# Mutating a minibinder against a DUF6630 family protein

A tryptophan on a loop, in a site otherwise rich in acidic residues, marked the surface studied here. The target was a DUF6630 family protein from an uncultured Apibacter species, and the binder was an 83-residue minibinder.

Target sequence: MEKYINIARKIVTNPDDLKQIRSELNYTYTNPDKFIENNERELNKENDLLWFILVDFLIDKHYAFEVDWKATIAEIESELDVLLDKHNLSFSFDLDQDTDELDAGEILAFINPLLKRTINYVLVNLDIDSDSYVTVIVTKNDLSDLEHLDKRITVY

Starting binder: MRRLTPEERFLIQQEAADLLQEHLGFTDRAEAEATAGRWRDANEAGLVRAHEQMPLGQRPKSADSYVEYVARRLVRLIRLARQ

Co-folded model of the target and the binder:
Amino acid sequence: MEKYINIARKIVTNPDDLKQIRSELNYTYTNPDKFIENNERELNKENDLLWFILVDFLIDKHYAFEVDWKATIAEIESELDVLLDKHNLSFSFDLDQDTDELDAGEILAFINPLLKRTINYVLVNLDIDSDSYVTVIVTKNDLSDLEHLDKRITVY
Amino acid sequence: MRRLTPEERFLIQQEAADLLQEHLGFTDRAEAEATAGRWRDANEAGLVRAHEQMPLGQRPKSADSYVEYVARRLVRLIRLARQ
């Protein structure tokens, strides 16, 4: 359970939001059947319920976005703008190549060097074992610590 | 090394032929299917390896998404060769 709190500390900036996710993780840890019954994802007790609590919370509070693996550059730009706004960041980019053939993972990977160079932030994937990509943004300095917390955390 | 199953080979060919007609101007379905089949057969090991080398969290998971991923990569190879 503490692993998931440590991950949240790297991503969530609002102290009230951190307090809320700690509470939700504790509740689910002690009441897993109620989480499974009420969750929109098709889950069972054998899934890592704390991981999905964390991911869904991050999405709901706009610390993450979720896009399909075939999401377009326009869809990714729209989601990224919301994410950047949550962190009070400003960033724009222009890709030199035709993005119509690129999948979402390739687009996000092309953005990352530009983002890292200009504002020292990095886009990071949170694996939910699906055909969608959940993406958070963290500082370059926090990246190494974050990656070591869970193997489901990878850089684009 | 993983090999494509007969079902996967067929579905990849059909999806790639669809994409060739939609994006690369193939007007003849039989030609699109033949081209997709030849390129799939010539590049199977590389296509399978490209998927296997993706980070797990950045890899399409479902059987349907796998077919589509490989087909899109196959068509990209064909497009690049025709430039």

All structures and outcomes came from a prediction model, not from measurement, and real binding may differ.

The binder met the target through its third helix and the preceding loop. Each step mutated one binder residue in the parent sequence, the best design up to that point.

## Step 1: E68D

Binder E68, on helix 3, lay against target W69 and K70 and formed a salt bridge with the lysine. Checked in silico, E68D looked like a major downgrade and was dropped. The model could not place the variant reliably. Aspartate kept the charge but was probably too short to bridge and pack as glutamate had.

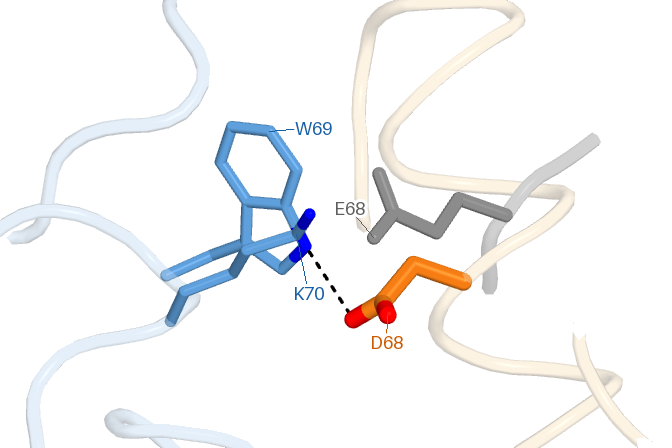
E68D near target W69 and K70, with the old side chain gray, the new one orange and target residues blue. Only one of the repeated predictions is pictured each time, with dashes for its possible hydrogen bonds; some don't hold up in repeat predictions, and the text doesn't count them.

## Step 2: H23R

Binder H23, on helix 1, had no consistent partner. With H23R, the predicted hold on the target tightened, and the variant became the parent sequence. The arginine only grazed target E101, while binder K61 lost its salt bridge to target D127. Added positive charge near an acidic loop may explain the gain.

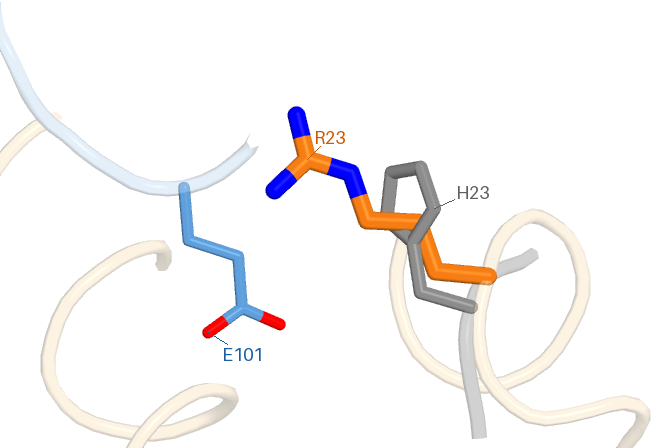
H23R with target E101.

## Step 3: G57H

Binder G57, in the loop, brushed target N125, D127 and Y133. The G57H variant's affinity was estimated to be lower than the parent's, so glycine stayed. Histidine settled against target N125 and Y156, but binder Q58 lost its packing on N125 and its hydrogen bond to target T154. The neighbors seemed to compete for one patch.

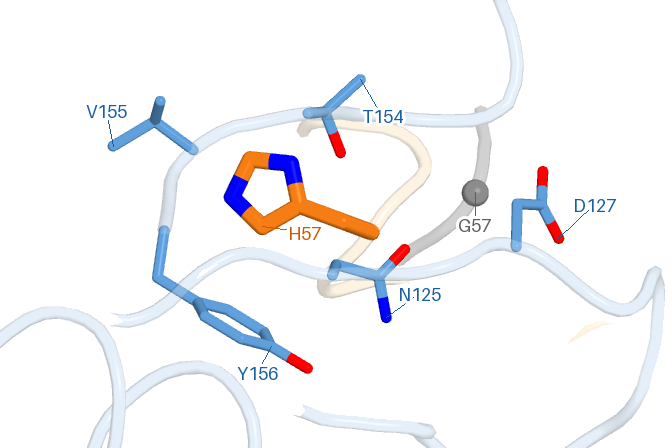
G57H with target N125, D127, T154, V155 and Y156.

## Step 4: R72D

Binder R72, on helix 3, rested on target W69 and K70. The predicted effect of R72D on binding was strongly unfavorable, and it was discarded. No dependable binding arrangement emerged. Aspartate likely gave up the reach to the tryptophan while bringing negative charge to an acidic surface.

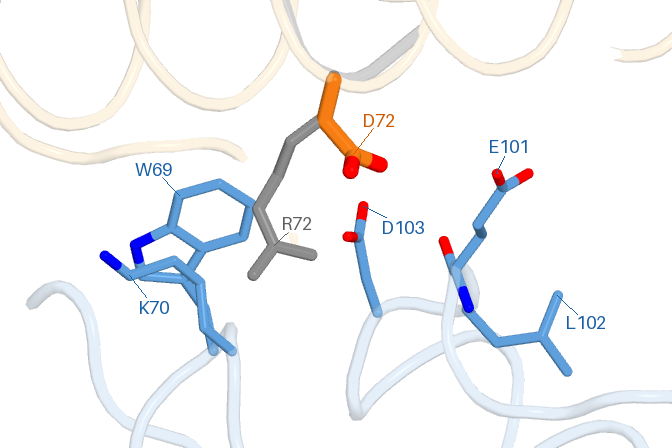
R72D overlaid on the parent's pose, with target W69, K70, E101, L102 and D103.

## Step 5: Y69F

Binder Y69, on helix 3, packed against the target's W69. Y69F came out as a predicted upgrade to binding and was carried forward. Phenylalanine kept the same packing, so the contacts did not explain the gain. Possibly the tyrosine hydroxyl had been partly buried without a partner.

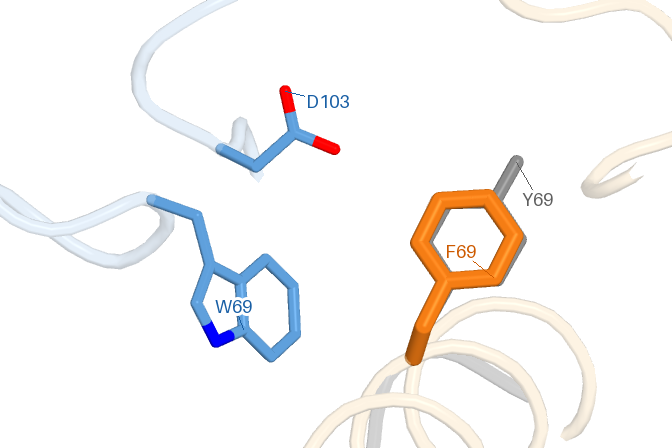
Binder Y69F with target W69 and D103.

## Step 6: R76I

Binder R76, on helix 3, hydrogen-bonded to the backbone of target E101 and formed a salt bridge with target E106. With R76I, binding was expected to fall sharply, so arginine was retained. The model found no convincing placement. A short, branched hydrocarbon could supply neither polar interaction.

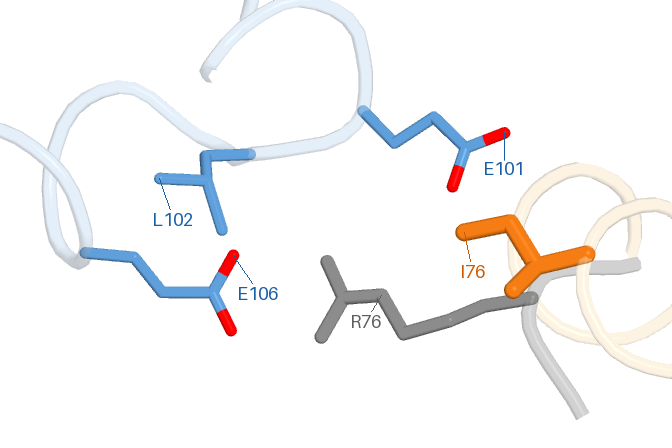
R76I with target E101, L102 and E106.

## Step 7: R73Y

Binder R73, on helix 3, formed salt bridges with target D103 and E106. In silico, R73Y looked like a severe downgrade and was set aside. Tyrosine found no lasting partner, and binder Q58 lost its links to target N125, T154 and V155. Binder K61 regained target D127 and binder R76 packed on target E101, but neither apparently offset the missing charge.

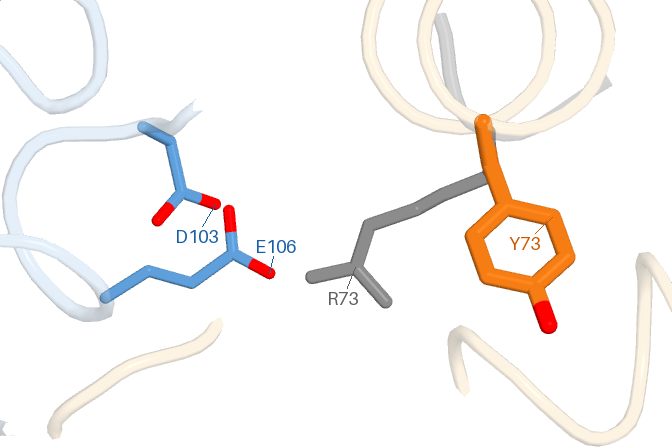
R73Y with target D103 and E106.

## Step 8: R79Q

Binder R79, late in helix 3, lay along target E101 and paired with its charge. With R79Q, the modelled hold loosened, and the parent stood. The neutral, shorter glutamine merely skimmed E101, so the lost salt bridge was the likely cause. Distant binder Q58 also let go of target N125, T154 and V155.

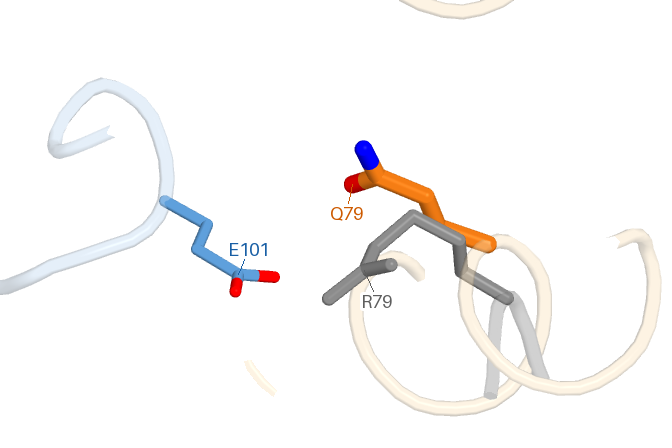
R79Q with target E101.

## Step 9: R72K

Binder R72 still lay across target W69 and K70. The R72K variant's affinity was estimated to be below the parent's, and it was not kept. Lysine held W69 but lost K70, although binder K61 gained salt bridges to target D127 and D129. Together with R72D, this suggested that positive charge helped but that arginine's long, flat-ended shape also mattered.

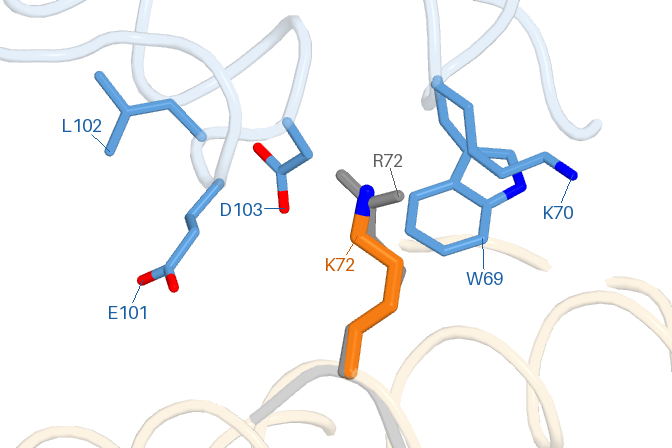
R72K with target W69, K70, E101, L102 and D103.

## Step 10: E68A

Binder E68 still covered target W69 and paired with target K70. The computed effect of E68A on binding was heavily unfavorable, so glutamate remained. As with aspartate, the binder's position was uncertain. Both results pointed to a need for glutamate's length, probably to carry its charge to the lysine.

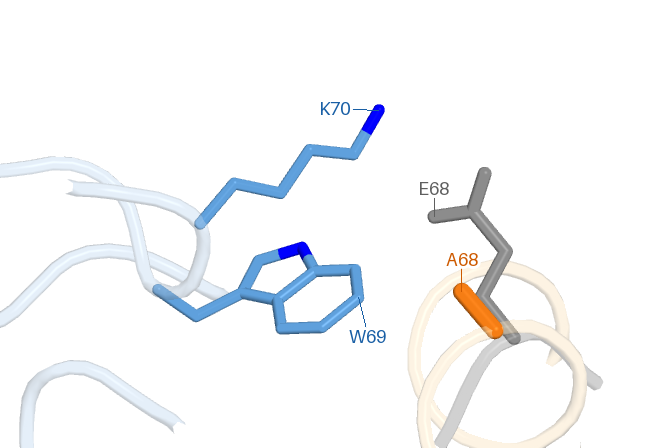
E68A with target W69 and K70.

## Step 11: R76K

Binder R76 linked the backbone of target E101 to the side chain of target E106. R76K amounted to a large predicted downgrade and was dropped. Lysine made only glancing contact with either residue. Charge alone seemed insufficient, perhaps because spanning these partners took arginine's forked hydrogen-bonding head.

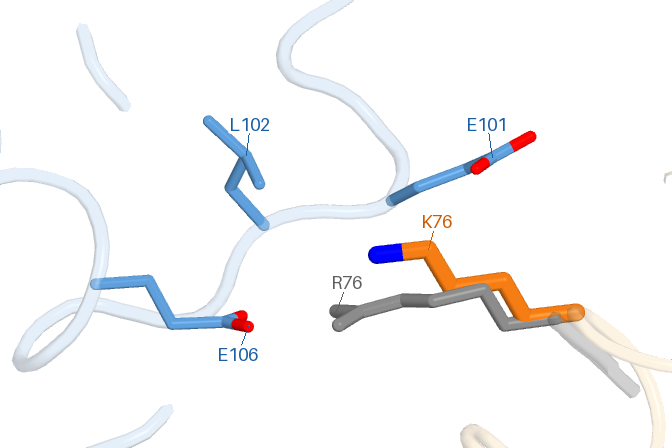
R76K with target E101, L102 and E106.

## Step 12: M54E

Binder M54, in the loop, lightly touched target Y133. With M54E, binding was expected to decrease, and methionine was kept. Glutamate made no persistent contact, and binder Q58 again lost target N125, T154 and V155. An extra acid facing this acidic site may have unsettled the loop.

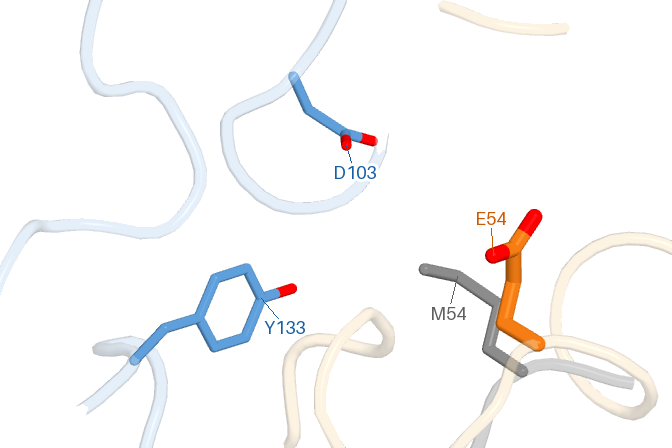
M54E with target D103 and Y133.

## Step 13: L56A

Binder L56, also in the loop, grazed target D127. Checked in silico, L56A looked like a wash, leaving the parent unchanged. Alanine grazed D127 too, while binder R72 gained a hydrogen bond to the backbone of target L102 and binder R76 packed on target E101. The leucine side chain apparently contributed little.

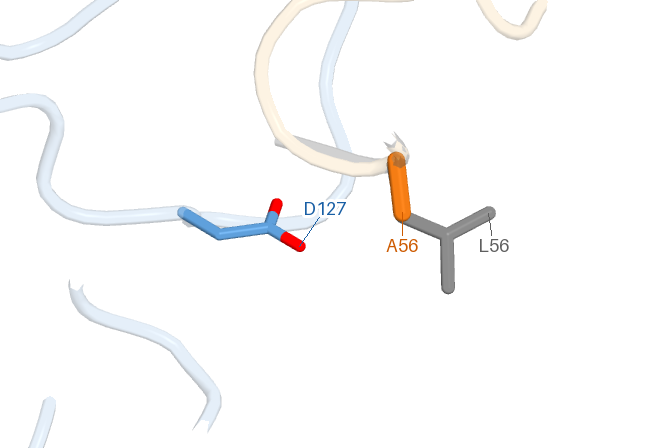
L56A with target D127.

## Step 14: L56K

Binder L56 remained in marginal contact with target D127. With L56K, the predicted hold was essentially unchanged, so leucine stayed. Lysine formed no salt bridge with D127, and binder R76 again packed on target E101. Position 56 seemed too peripheral for size or charge to matter much.

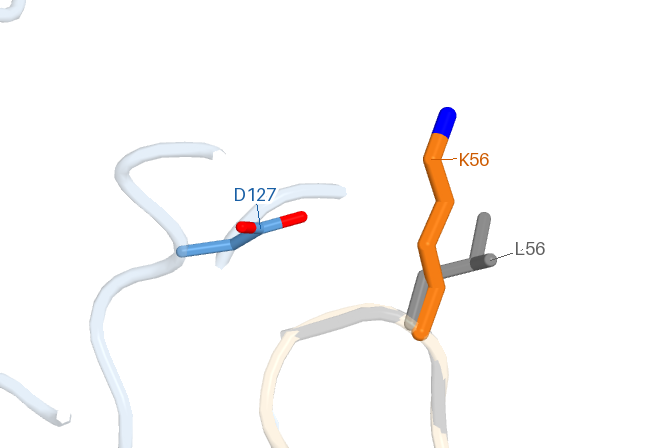
L56K with target D127.

## Step 15: Q58L

Binder Q58, in the loop, packed on target N125 and Y156 and hydrogen-bonded to T154 and the backbone of V155, while its own backbone bonded to Y133. The Q58L variant's affinity was estimated to be higher than the parent's, and it became the new parent sequence.

Leucine gave up the T154 and V155 bonds, kept the rest and added packing on Y133. Binder R72 also bonded to the backbone of target L102. Nonpolar contact with the tyrosines was plausibly worth more than glutamine's bonds, which had slipped in several earlier variants.

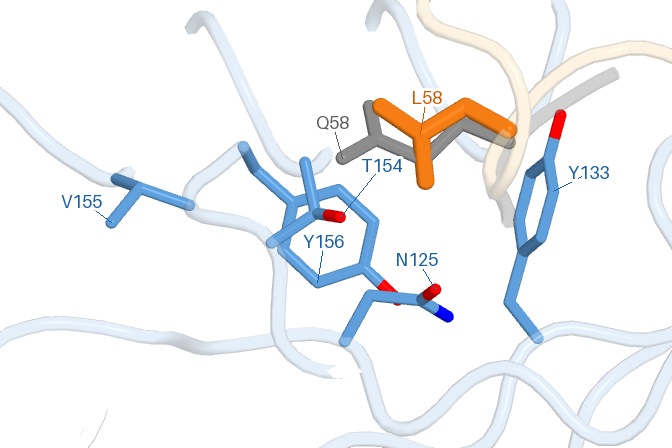
Q58L with target N125, Y133, T154, V155 and Y156.

## Step 16: G57H

Binder G57, now beside L58, still brushed target N125, D127 and Y133. This time, G57H had a favorable predicted effect on binding and was carried forward. Histidine packed on target N125, D127 and T154, and binder L58 ceded N125. The reversal from step 3 probably arose because leucine, unlike glutamine, had no T154 bond to lose, although the parent had also acquired Y69F.

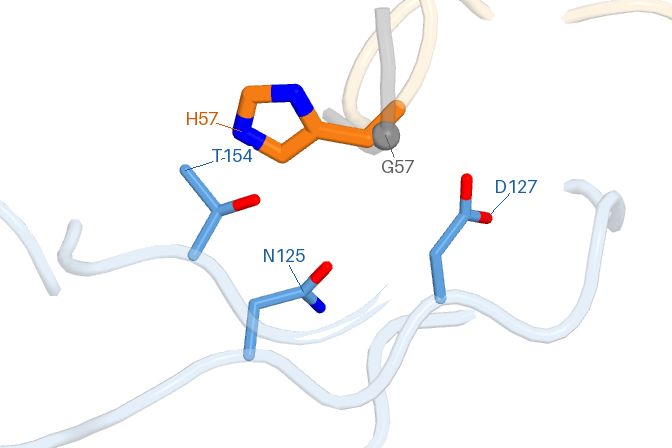
G57H with target N125, D127 and T154.

## Step 17: R76F

Binder R76 by now packed on target E101, besides bonding to its backbone and pairing with target E106. R76F registered as a steep predicted downgrade and was discarded. Phenylalanine kept only the E101 packing.

Binder M54, L58 and F69 picked up target E106, G105 and D103, respectively. However, binder R23 lost a backbone hydrogen bond with target D100, and binder H57 and R79 lost their packing on target D127 and E101. Like isoleucine and lysine, the ring apparently could not replace arginine's polar network.

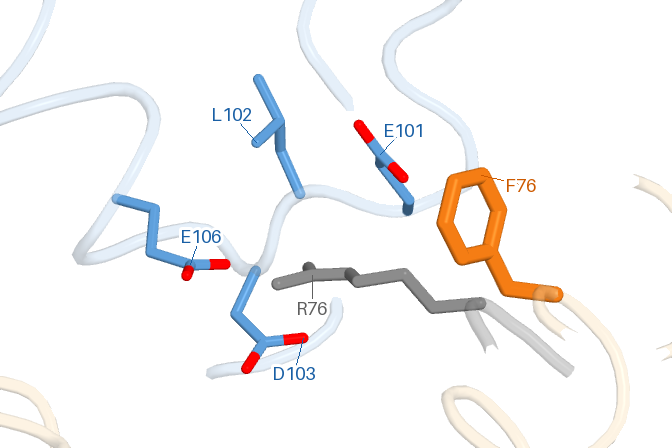
R76F with target E101, L102, D103 and E106.

## The resulting design

The best design came from step 16 and carried H23R, G57H, Q58L and Y69F. It was predicted to bind far better than the starting binder, with a confidently modelled interface.

Final binder: MRRLTPEERFLIQQEAADLLQERLGFTDRAEAEATAGRWRDANEAGLVRAHEQMPLHLRPKSADSYVEFVARRLVRLIRLARQ

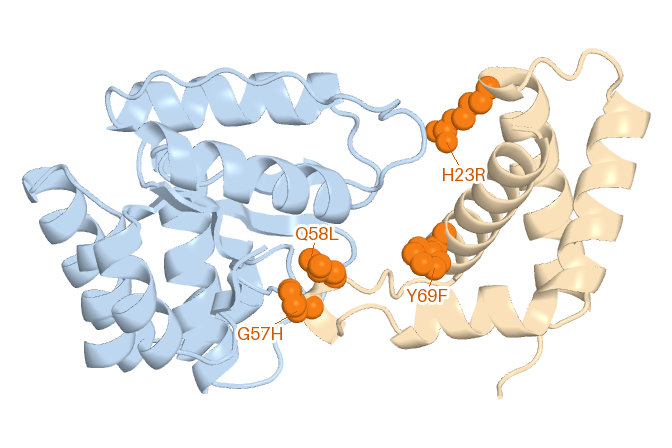
The final complex, with the target pale blue, the binder pale orange and side chains that differ from the start as orange spheres.

## What the target wanted from a binder

Around target W69, the predictions favored close packing by binder P60, S65, E68, F69 and R72. Position 68 needed glutamate to reach target K70, position 69 preferred phenylalanine to tyrosine, and position 72 did best with arginine, which finally also paired with target D103.

Along the target's acidic stretch from D100 to E106, the predictions favored arginine at binder positions 23, 73, 76 and 79. Position 76 tolerated none of the replacements tried.

In the binder loop, they favored leucine at 58 against target Y133 and Y156, with histidine at 57 only once that leucine was present. Binder K61, S62 and S65 hydrogen-bonded to target D131 but were never varied, and position 56 accepted both substitutions.

The predictions argued against adding acids at binder positions 54 or 72, shortening E68, or exchanging interface arginines for neutral residues. At positions 72 and 76, even lysine fell short.